# Minibinder mutations against a Kribbella DUF2690 protein

Target, a DUF2690 domain-containing protein from Kribbella: MRSLAKYVAAAVGVLTLAINVPAANATDGGNGIGGNPVNCTGNWTVGAAVPVKASDGRTIGYSQMWWSNSCQGNWTRAWTVNGQATTMESTIAQGIPPGPNRRFAIANDYTNVHFTLYVHASPSEKMCGSTQMWDPVTTNWAFTGVYCRT

Starting minibinder, 92 residues: MTPEEIREEVIKSLEENGFSRLASLPDDLSENPEEKVKEILGEGEYSIYVKEKDNYFLATLFVKLEGREALIKFYQDKETGKLTVLIQKFEE

Folding the sequences together gives this model.
């Protein structure tokens, strides 16, 4: 298992920890919420940013999973490519079958950047994220699908 | 678009993605959607989160059904009652 130096962590990772990210707005919640990532340190991106694709193939935003050593958890951060606000919903969830004990968090905001609250995880646990954004050009949702990282 | 036509599009989307059992979900997300999903899926593998926002109801359903896993999001506009669905499949 090999991490390439050109991953977002190599190219964008020096712009660590919340530089231009406001505190998460009132999130929609979830199950097993650990807390707000703004209080976490020792944070890294997990894998490359995933494009939020519109129905016409354009990338209108990105979604990226994060990990924090201090918080021992993951969250999803998302942002628009043009800095314009849109209806944006992101999730972070354990990569286990759905059920009453599966931890997850959801954020839904009208914004150009947000992140979910974090959920506790072990460092090697499979975690999954997703983002959707309203695209006013196609009048439809753009989305990532559900992406998973270990 | 009429409520019937909207419902037919939601049902079609669920069926095309292999979630036909969910086609009987309620048209009104303000009416205990957790109970409706439990009625349909029983003790199956799912998690549902329902939230009321200023202008819409949101229901988010993580589900695994017959080996098929998805994140299914329902939006219902409070003024018009229009229901939309977005089904996001898992990448490998």
């Amino acid at each position: 298992m090999r991490s390439l130096a050109k991953y977002v962590a190599a190219a964008v990772g020096v712009l660590t920890l919340a530089i231009n990210v406001p505190a998460a707005n009132a999130t929609d919640g979830g199950n097993g919420i650990g807390g707000n990532p703004v209080n976490c340190t020792g944070n890294w991106t997990v894998g490359a940013a995933v494009p939020v694709k519109a129905s016409d193939g354009r990338t209108i935003g990105y979604s990226q999973m994060w990990w924090s050593n201090s918080c021992q958890g993951n969250w999803t951060r998302a942002w628009t490519v043009n800095g314009q606000a849109t209806t944006m919903e992101s999730t972070i969830a354990q990569g286990i079958p759905p059920g009453p004990n599966r931890r997850f968090a959801i954020a839904n905001d009208y914004t150009n950047v947000h992140f979910t609250l974090y959920v506790h995880a072990s460092p090697s646990e499979k975690m999954c994220g997703s983002t959707q954004m309203w695209d006013p050009v196609t009048t439809n949702w753009a989305f990532t699908g559900v992406y998973c990282r270990t | 678009m009429t409520p019937e036509e909207i419902r037919e599009e939601v049902i079609k989307s669920l069926e095309e993605n292999g979630f036909s059992r969910l086609a009987s979900l309620p048209d009104d997300l303000s009416e205990n959607p957790e109970e409706k999903v439990k009625e349909i899926l029983g003790e199956g593998e799912y998690s549902i989160y329902v939230k009321e926002k200023d202008n819409y109801f949101l229901a988010t359903l993580f589900v695994k059904l017959e080996g098929r896993e998805a994140l299914i999001k329902f939006y219902q506009d409070k003024e018009t009652g229009k229901l939309t669905v977005l089904i996001q499949k898992f990448e490998e």

The binder's four-stranded sheet lies against target strands bearing nonpolar Phe104, Ile106, Trp141 and Phe143 alongside polar Glu89, Asn108 and Gln132. Target loops contribute Asp28 and Pro98, and the binder's tail forms backbone hydrogen bonds with target Val146. All structures and binding effects here are computed, not measured.

## Phe62 to Leu

With Phe62 changed to Leu, predicted binding is sharply reduced. The original ring rests against target Thr91, Pro98, Arg102 and Phe104. The smaller leucine may underfill that patch in this background, though the candidate cannot be placed reliably.

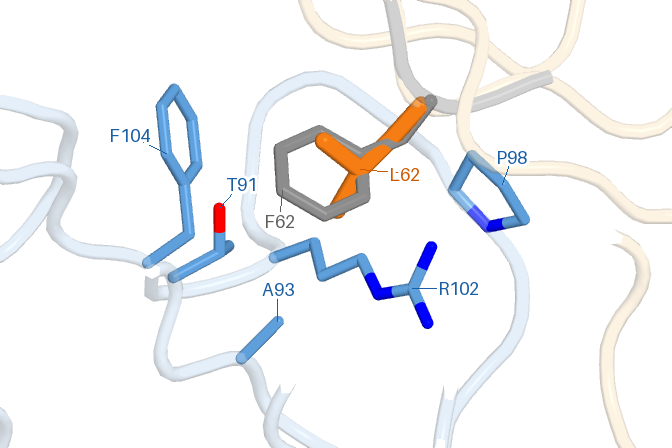
Phe62 (gray) to Leu (orange), with target Thr91, Pro98, Arg102 and Phe104 in blue. Dashes in these pictures mark polar contacts in a single prediction; some don't hold up in repeat predictions, and the text doesn't count them.

## Tyr46 to Leu, Lys53 to Ala, Leu86 to Met

Tyr46 to Leu, Lys53 to Ala and Leu86 to Met come out far behind in the prediction. Alanine cannot keep Lys53's salt bridge to target Asp28, and methionine reshapes a side chain facing target Trp141. The uncertain pose leaves the cause open.

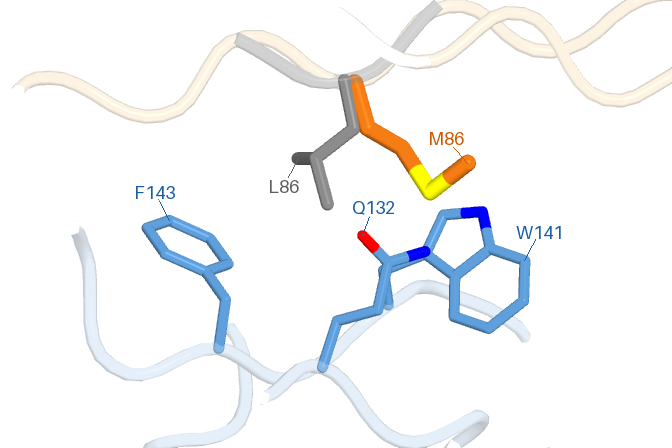
Leu86 to Met, overlaid on the earlier pose, near target Gln132, Trp141 and Phe143.

## Ser47 to Thr, Lys53 to Glu, Phe62 to Tyr

Combining Ser47 to Thr, Lys53 to Glu and Phe62 to Tyr is computed to be very unfavorable. No dependable pose emerges, but glutamate could repel target Asp28, and threonine could crowd Ser47's hydrogen-bond partner, target Gly99.

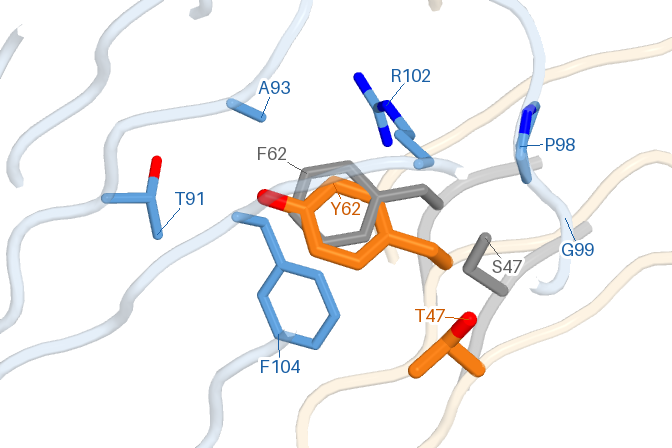
Phe62 to Tyr and Ser47 to Thr, near target Pro98, Gly99 and Phe104.

## Ser47 to Val, Tyr49 to Phe, Glu69 to Tyr

The candidate with Ser47 to Val, Tyr49 to Phe and Glu69 to Tyr greatly underperforms in silico. It lacks the hydroxyls that bond to the target backbone at Gly99, Asp28 and Gly29, which may explain its unsettled placement.

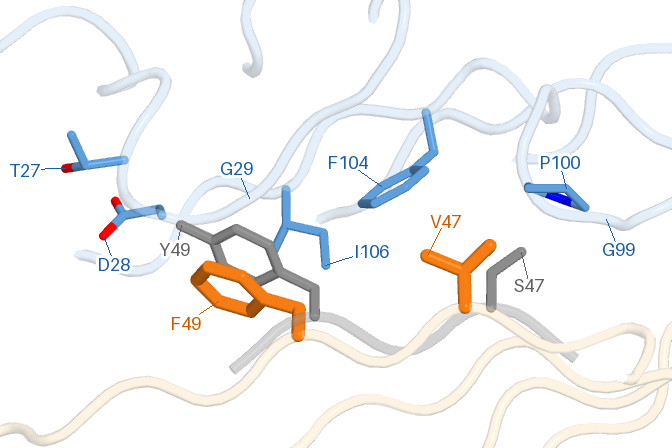
Tyr49 to Phe and Ser47 to Val, near target Asp28, Gly29 and Gly99.

## Phe90 to Arg

Phe90 to Arg is predicted to diminish binding severely. Phenylalanine covers target Cys128, Val146 and Cys148, a nonpolar patch that probably suits a charged group poorly. The new geometry is uncertain.

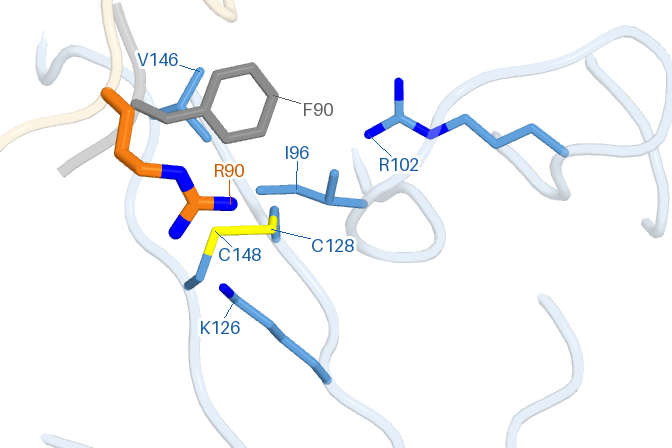
Phe90 to Arg, beside target Cys128, Val146 and Cys148.

## Lys64 to Phe, Glu69 to Tyr, Leu86 to Ser

Lys64 to Phe, Glu69 to Tyr and Leu86 to Ser reduce predicted binding. Serine offers target Trp141 little nonpolar surface, and the new rings add bulk near target Pro98. Without a trustworthy pose, either could matter.

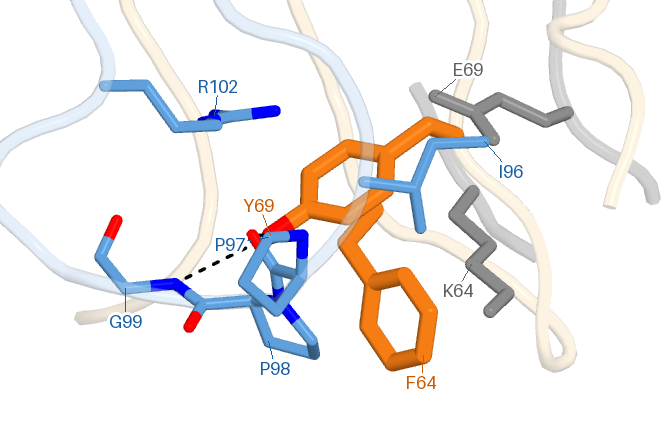
Glu69 to Tyr and Lys64 to Phe, near target Ile96, Pro98 and Arg102.

## Tyr46 to Gln, Tyr56 to Gln, Lys64 to Leu

Together, Tyr46 to Gln, Tyr56 to Gln and Lys64 to Leu fall far behind in the prediction. Tyr56 hydrogen-bonds to target Asn108, while Lys64 meets target Pro98 and Tyr46 only grazes it. The poorly defined complex singles out no mutation.

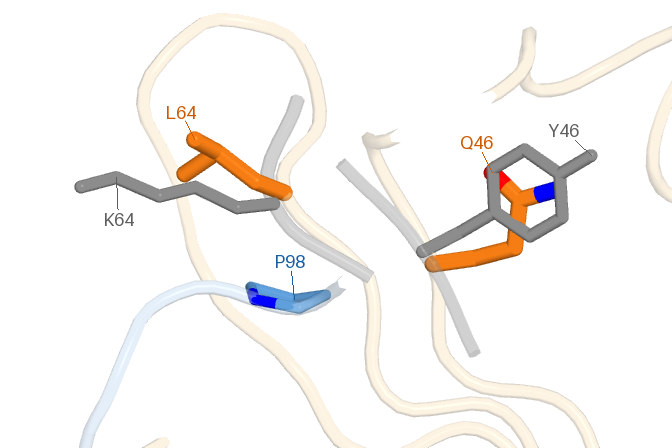
Tyr46 to Gln and Lys64 to Leu, around target Pro98.

## Tyr46 to Leu, Tyr49 to Phe, Leu71 to Ile

Predicted binding drops steeply with Tyr46 to Leu, Tyr49 to Phe and Leu71 to Ile. Placement is doubtful. The missing Tyr49 hydroxyl is again a suspect, although altered branching at binder position 71, against target Val146, could contribute.

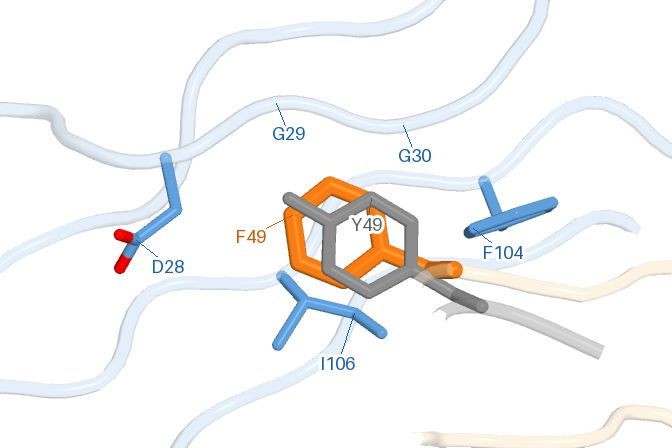
Tyr49 to Phe, beside target Asp28, Gly29, Phe104 and Ile106.

## Lys64 to Gln

Lys64 to Gln leaves predicted binding essentially unchanged. Glutamine still leans on target Pro98, suggesting the charge is dispensable. Binder Glu69 gains a salt bridge to target Arg102, while binder Phe62 loses target Pro98. The mutation is not kept.

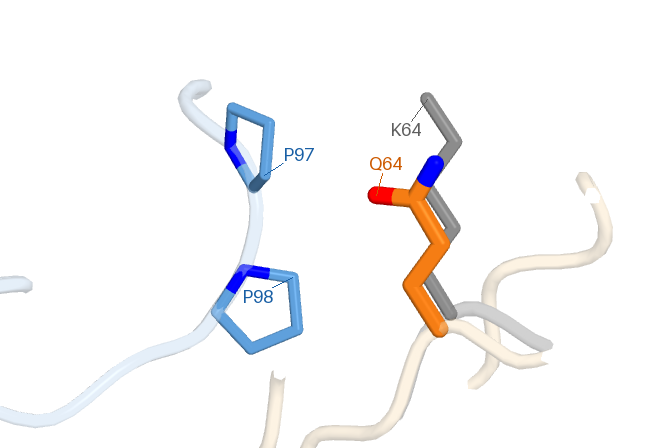
Lys64 to Gln, beside target Pro97 and Pro98.

## Tyr75 to Leu

Tyr75 to Leu is computed to be about neutral. Leucine retains contact with target Trp141 but loses the hydrogen bond to target Gln132, so packing may suffice here. The starting design remains the current lead.

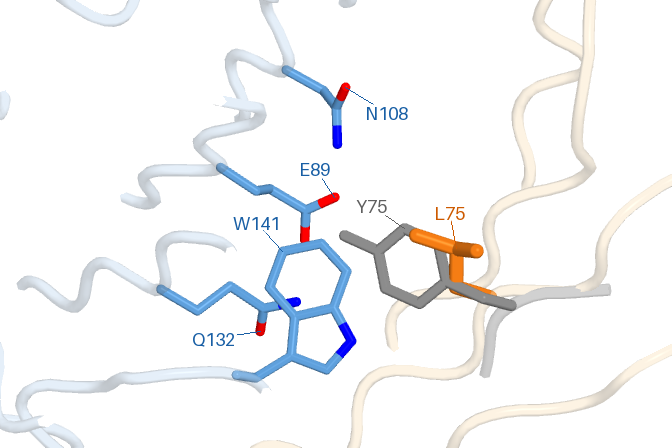
Tyr75 to Leu, near target Gln132 and Trp141.

## Glu45 to Tyr, Tyr75 to Gln, Glu91 to Arg

Glu45 to Tyr, Tyr75 to Gln and Glu91 to Arg underperform heavily in silico. Glu91 pairs with target Arg149, so reversing its charge plausibly causes repulsion. The pose is unreliable, and the other mutations may share responsibility.

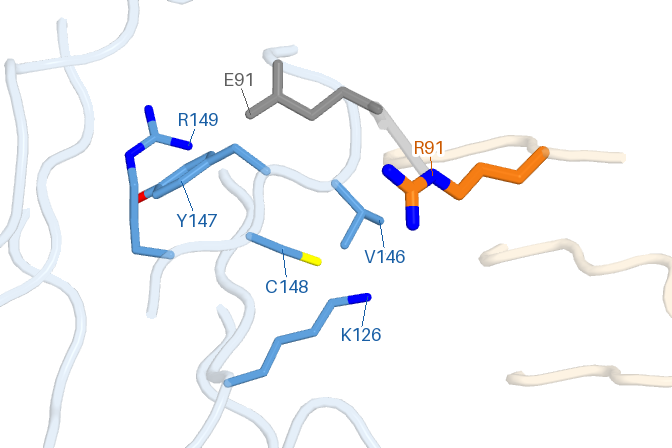
Glu91 to Arg, overlaid on the earlier pose, near target Tyr147 and Arg149.

## Tyr49 to Lys

Changing Tyr49 to Lys is computed to be highly unfavorable. Tyrosine lays its ring against target Phe104 and Ile106 while bonding to the backbone of target Asp28 and Gly29. Flexible, charged lysine probably cannot do both, and yields no convincing pose.

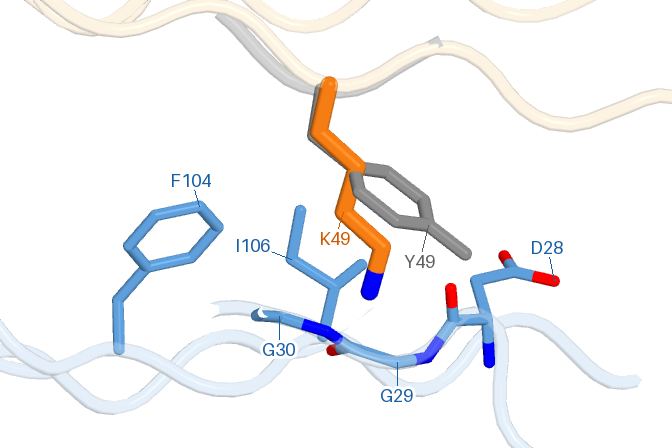
Tyr49 to Lys, overlaid on the earlier pose, near target Asp28, Phe104 and Ile106.

## Tyr49 to Leu, Lys64 to Pro, Glu69 to Pro

Tyr49 to Leu, Lys64 to Pro and Glu69 to Pro are predicted to diminish binding. Leucine lacks tyrosine's ring and hydroxyl, and prolines may distort the binder's strands. The complex is too uncertain to distinguish these effects.

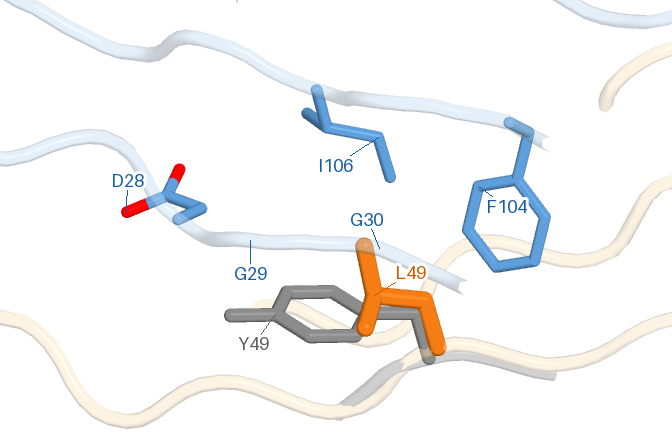
Tyr49 to Leu, overlaid on the earlier pose, near target Gly29, Phe104 and Ile106.

## Leu58 to Phe, Phe62 to Ile, Phe90 to Gln

The candidate carrying Leu58 to Phe, Phe62 to Ile and Phe90 to Gln comes out behind in the prediction. Its placement is unresolved, but removing the rings against target Phe104 and Val146 may cost nonpolar packing.

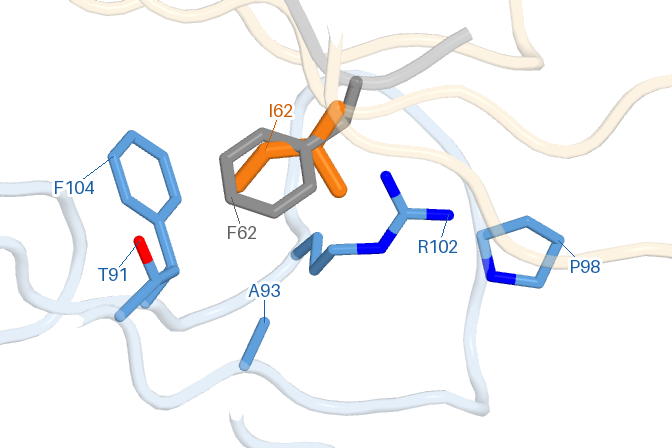
Phe62 to Ile, near target Thr91, Arg102 and Phe104.

## Leu86 to Val

With Leu86 changed to Val, predicted binding is improved. Leucine touches target Gln132, Trp141 and Phe143, whereas valine keeps only Trp141 here. The pose shifts, and binder Tyr75 takes over from Lys73 in packing against target Glu89. A shorter, strand-favoring side chain may let the sheet settle better. This candidate becomes the current lead.

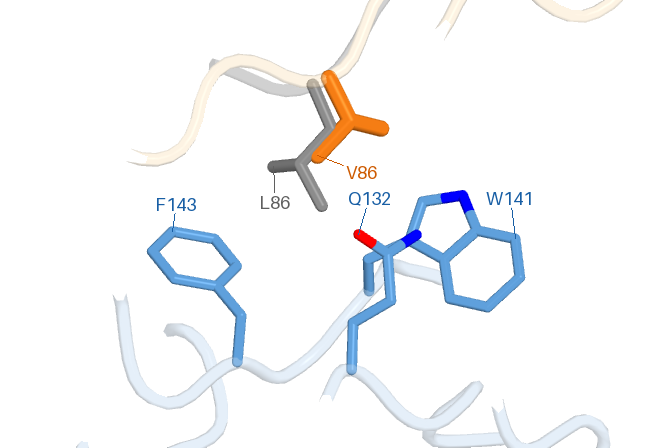
Leu86 to Val, beside target Gln132, Trp141 and Phe143.

## Asn17 to Thr, Phe62 to Leu, Lys73 to Ser

Adding Asn17 to Thr, Phe62 to Leu and Lys73 to Ser is predicted to boost binding greatly. Ser73 hydrogen-bonds to target Glu89 and Gln132, replacing lysine's salt bridge and packing. Leu62 keeps target Arg102 and Phe104 but releases Thr91 and Pro98. Binder position 17, in a helix, makes no lasting target contact.

Binder Tyr56 and Leu58 now pack against target Asn108, so the smaller side chains may permit a closer fit. No mutation can take sole credit, and since Phe62 to Leu alone is unfavorable in the starting design, its computed effect seems to depend on context. All three join the current lead.

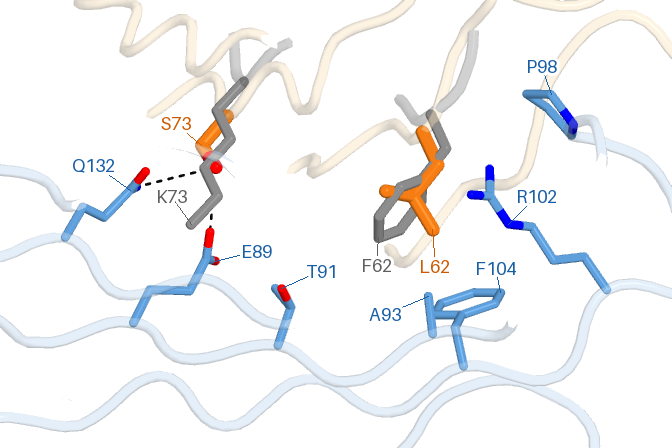
Phe62 to Leu and Lys73 to Ser, near target Glu89, Arg102, Phe104 and Gln132.

## Val86 to Leu

Reverting Val86 to Leu underperforms in silico. Valine now touches target Gln132 and Trp141. Leucine adds target Phe143, but binder Gln88 loses its bond to the target Thr144 backbone, and binder Phe90 loses target Cys148. The extra length apparently unsettles its neighbors, and valine stays.

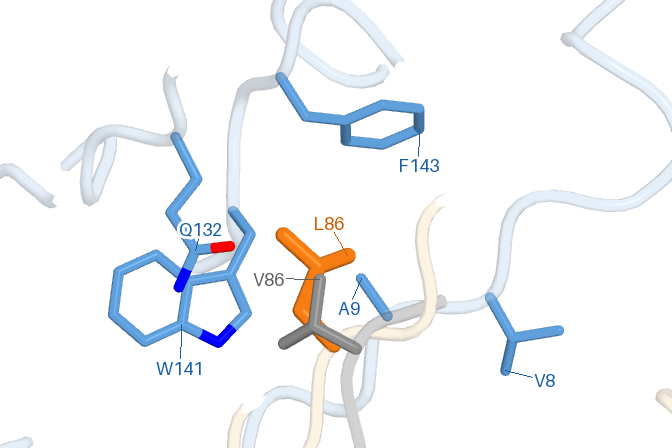
Val86 to Leu, beside target Gln132, Trp141 and Phe143.

## Ser47 to Phe, Leu58 to Tyr, Thr84 to Trp

Ser47 to Phe, Leu58 to Tyr and Thr84 to Trp come out far behind in the prediction. Each finds a new target partner: Asn31, Asp28 and Trp134, respectively. However, Ser47's bond to target Gly99 disappears, and binder Tyr49 leaves target Phe104. Added bulk may disturb the fit, though contacts alone do not explain so large a drop.

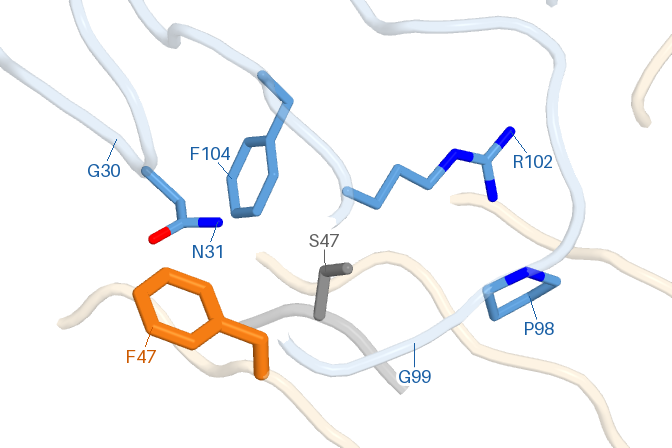
Ser47 to Phe, near target Asn31, Gly99 and Phe104.

## The resulting design and the target's preferences

The best design carries Asn17 to Thr, Phe62 to Leu, Lys73 to Ser and Leu86 to Val. It far outperforms the start in silico, with a confidently modelled interface.

Final sequence: MTPEEIREEVIKSLEETGFSRLASLPDDLSENPEEKVKEILGEGEYSIYVKEKDNYFLATLLVKLEGREALISFYQDKETGKLTVVIQKFEE

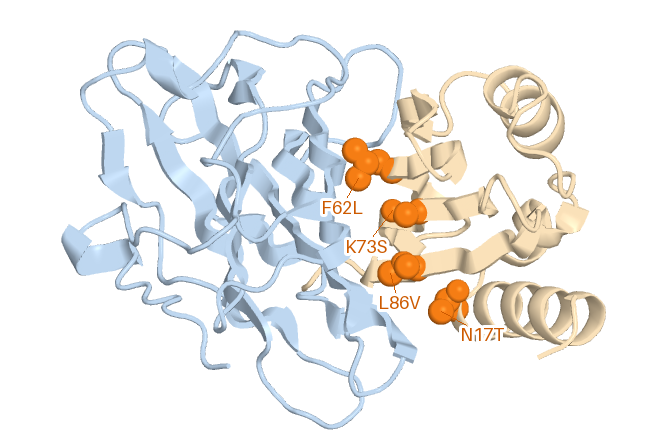
The final complex, with the target pale blue, the binder pale orange and mutated side chains as orange spheres.

The predictions favor aromatic anchors on the binder: Tyr49 against target Phe104, Ile106 and the Asp28 loop, and Phe90 over target Cys128, Val146 and Cys148. They also favor compact side chains, namely Val86 against target Trp141 and, as part of a combination, nonpolar Leu62 against target Phe104 with polar Ser73 facing target Glu89 and Gln132.

The modelled interface retains salt bridges from binder Lys53 to target Asp28 and binder Glu91 to target Arg149, plus hydrogen bonds from binder Ser47, Tyr56, Gln88 and the tail backbone, though none is tested alone. In the starting design, binder position 64 tolerates glutamine and 75 tolerates leucine.

The predictions argue against positive charges at either aromatic anchor. More tentatively, from combined mutations, they disfavor reversing the salt-bridging charges, removing the Ser47 and Tyr49 hydroxyls, placing prolines in strands, and adding large rings simply to reach more target surface.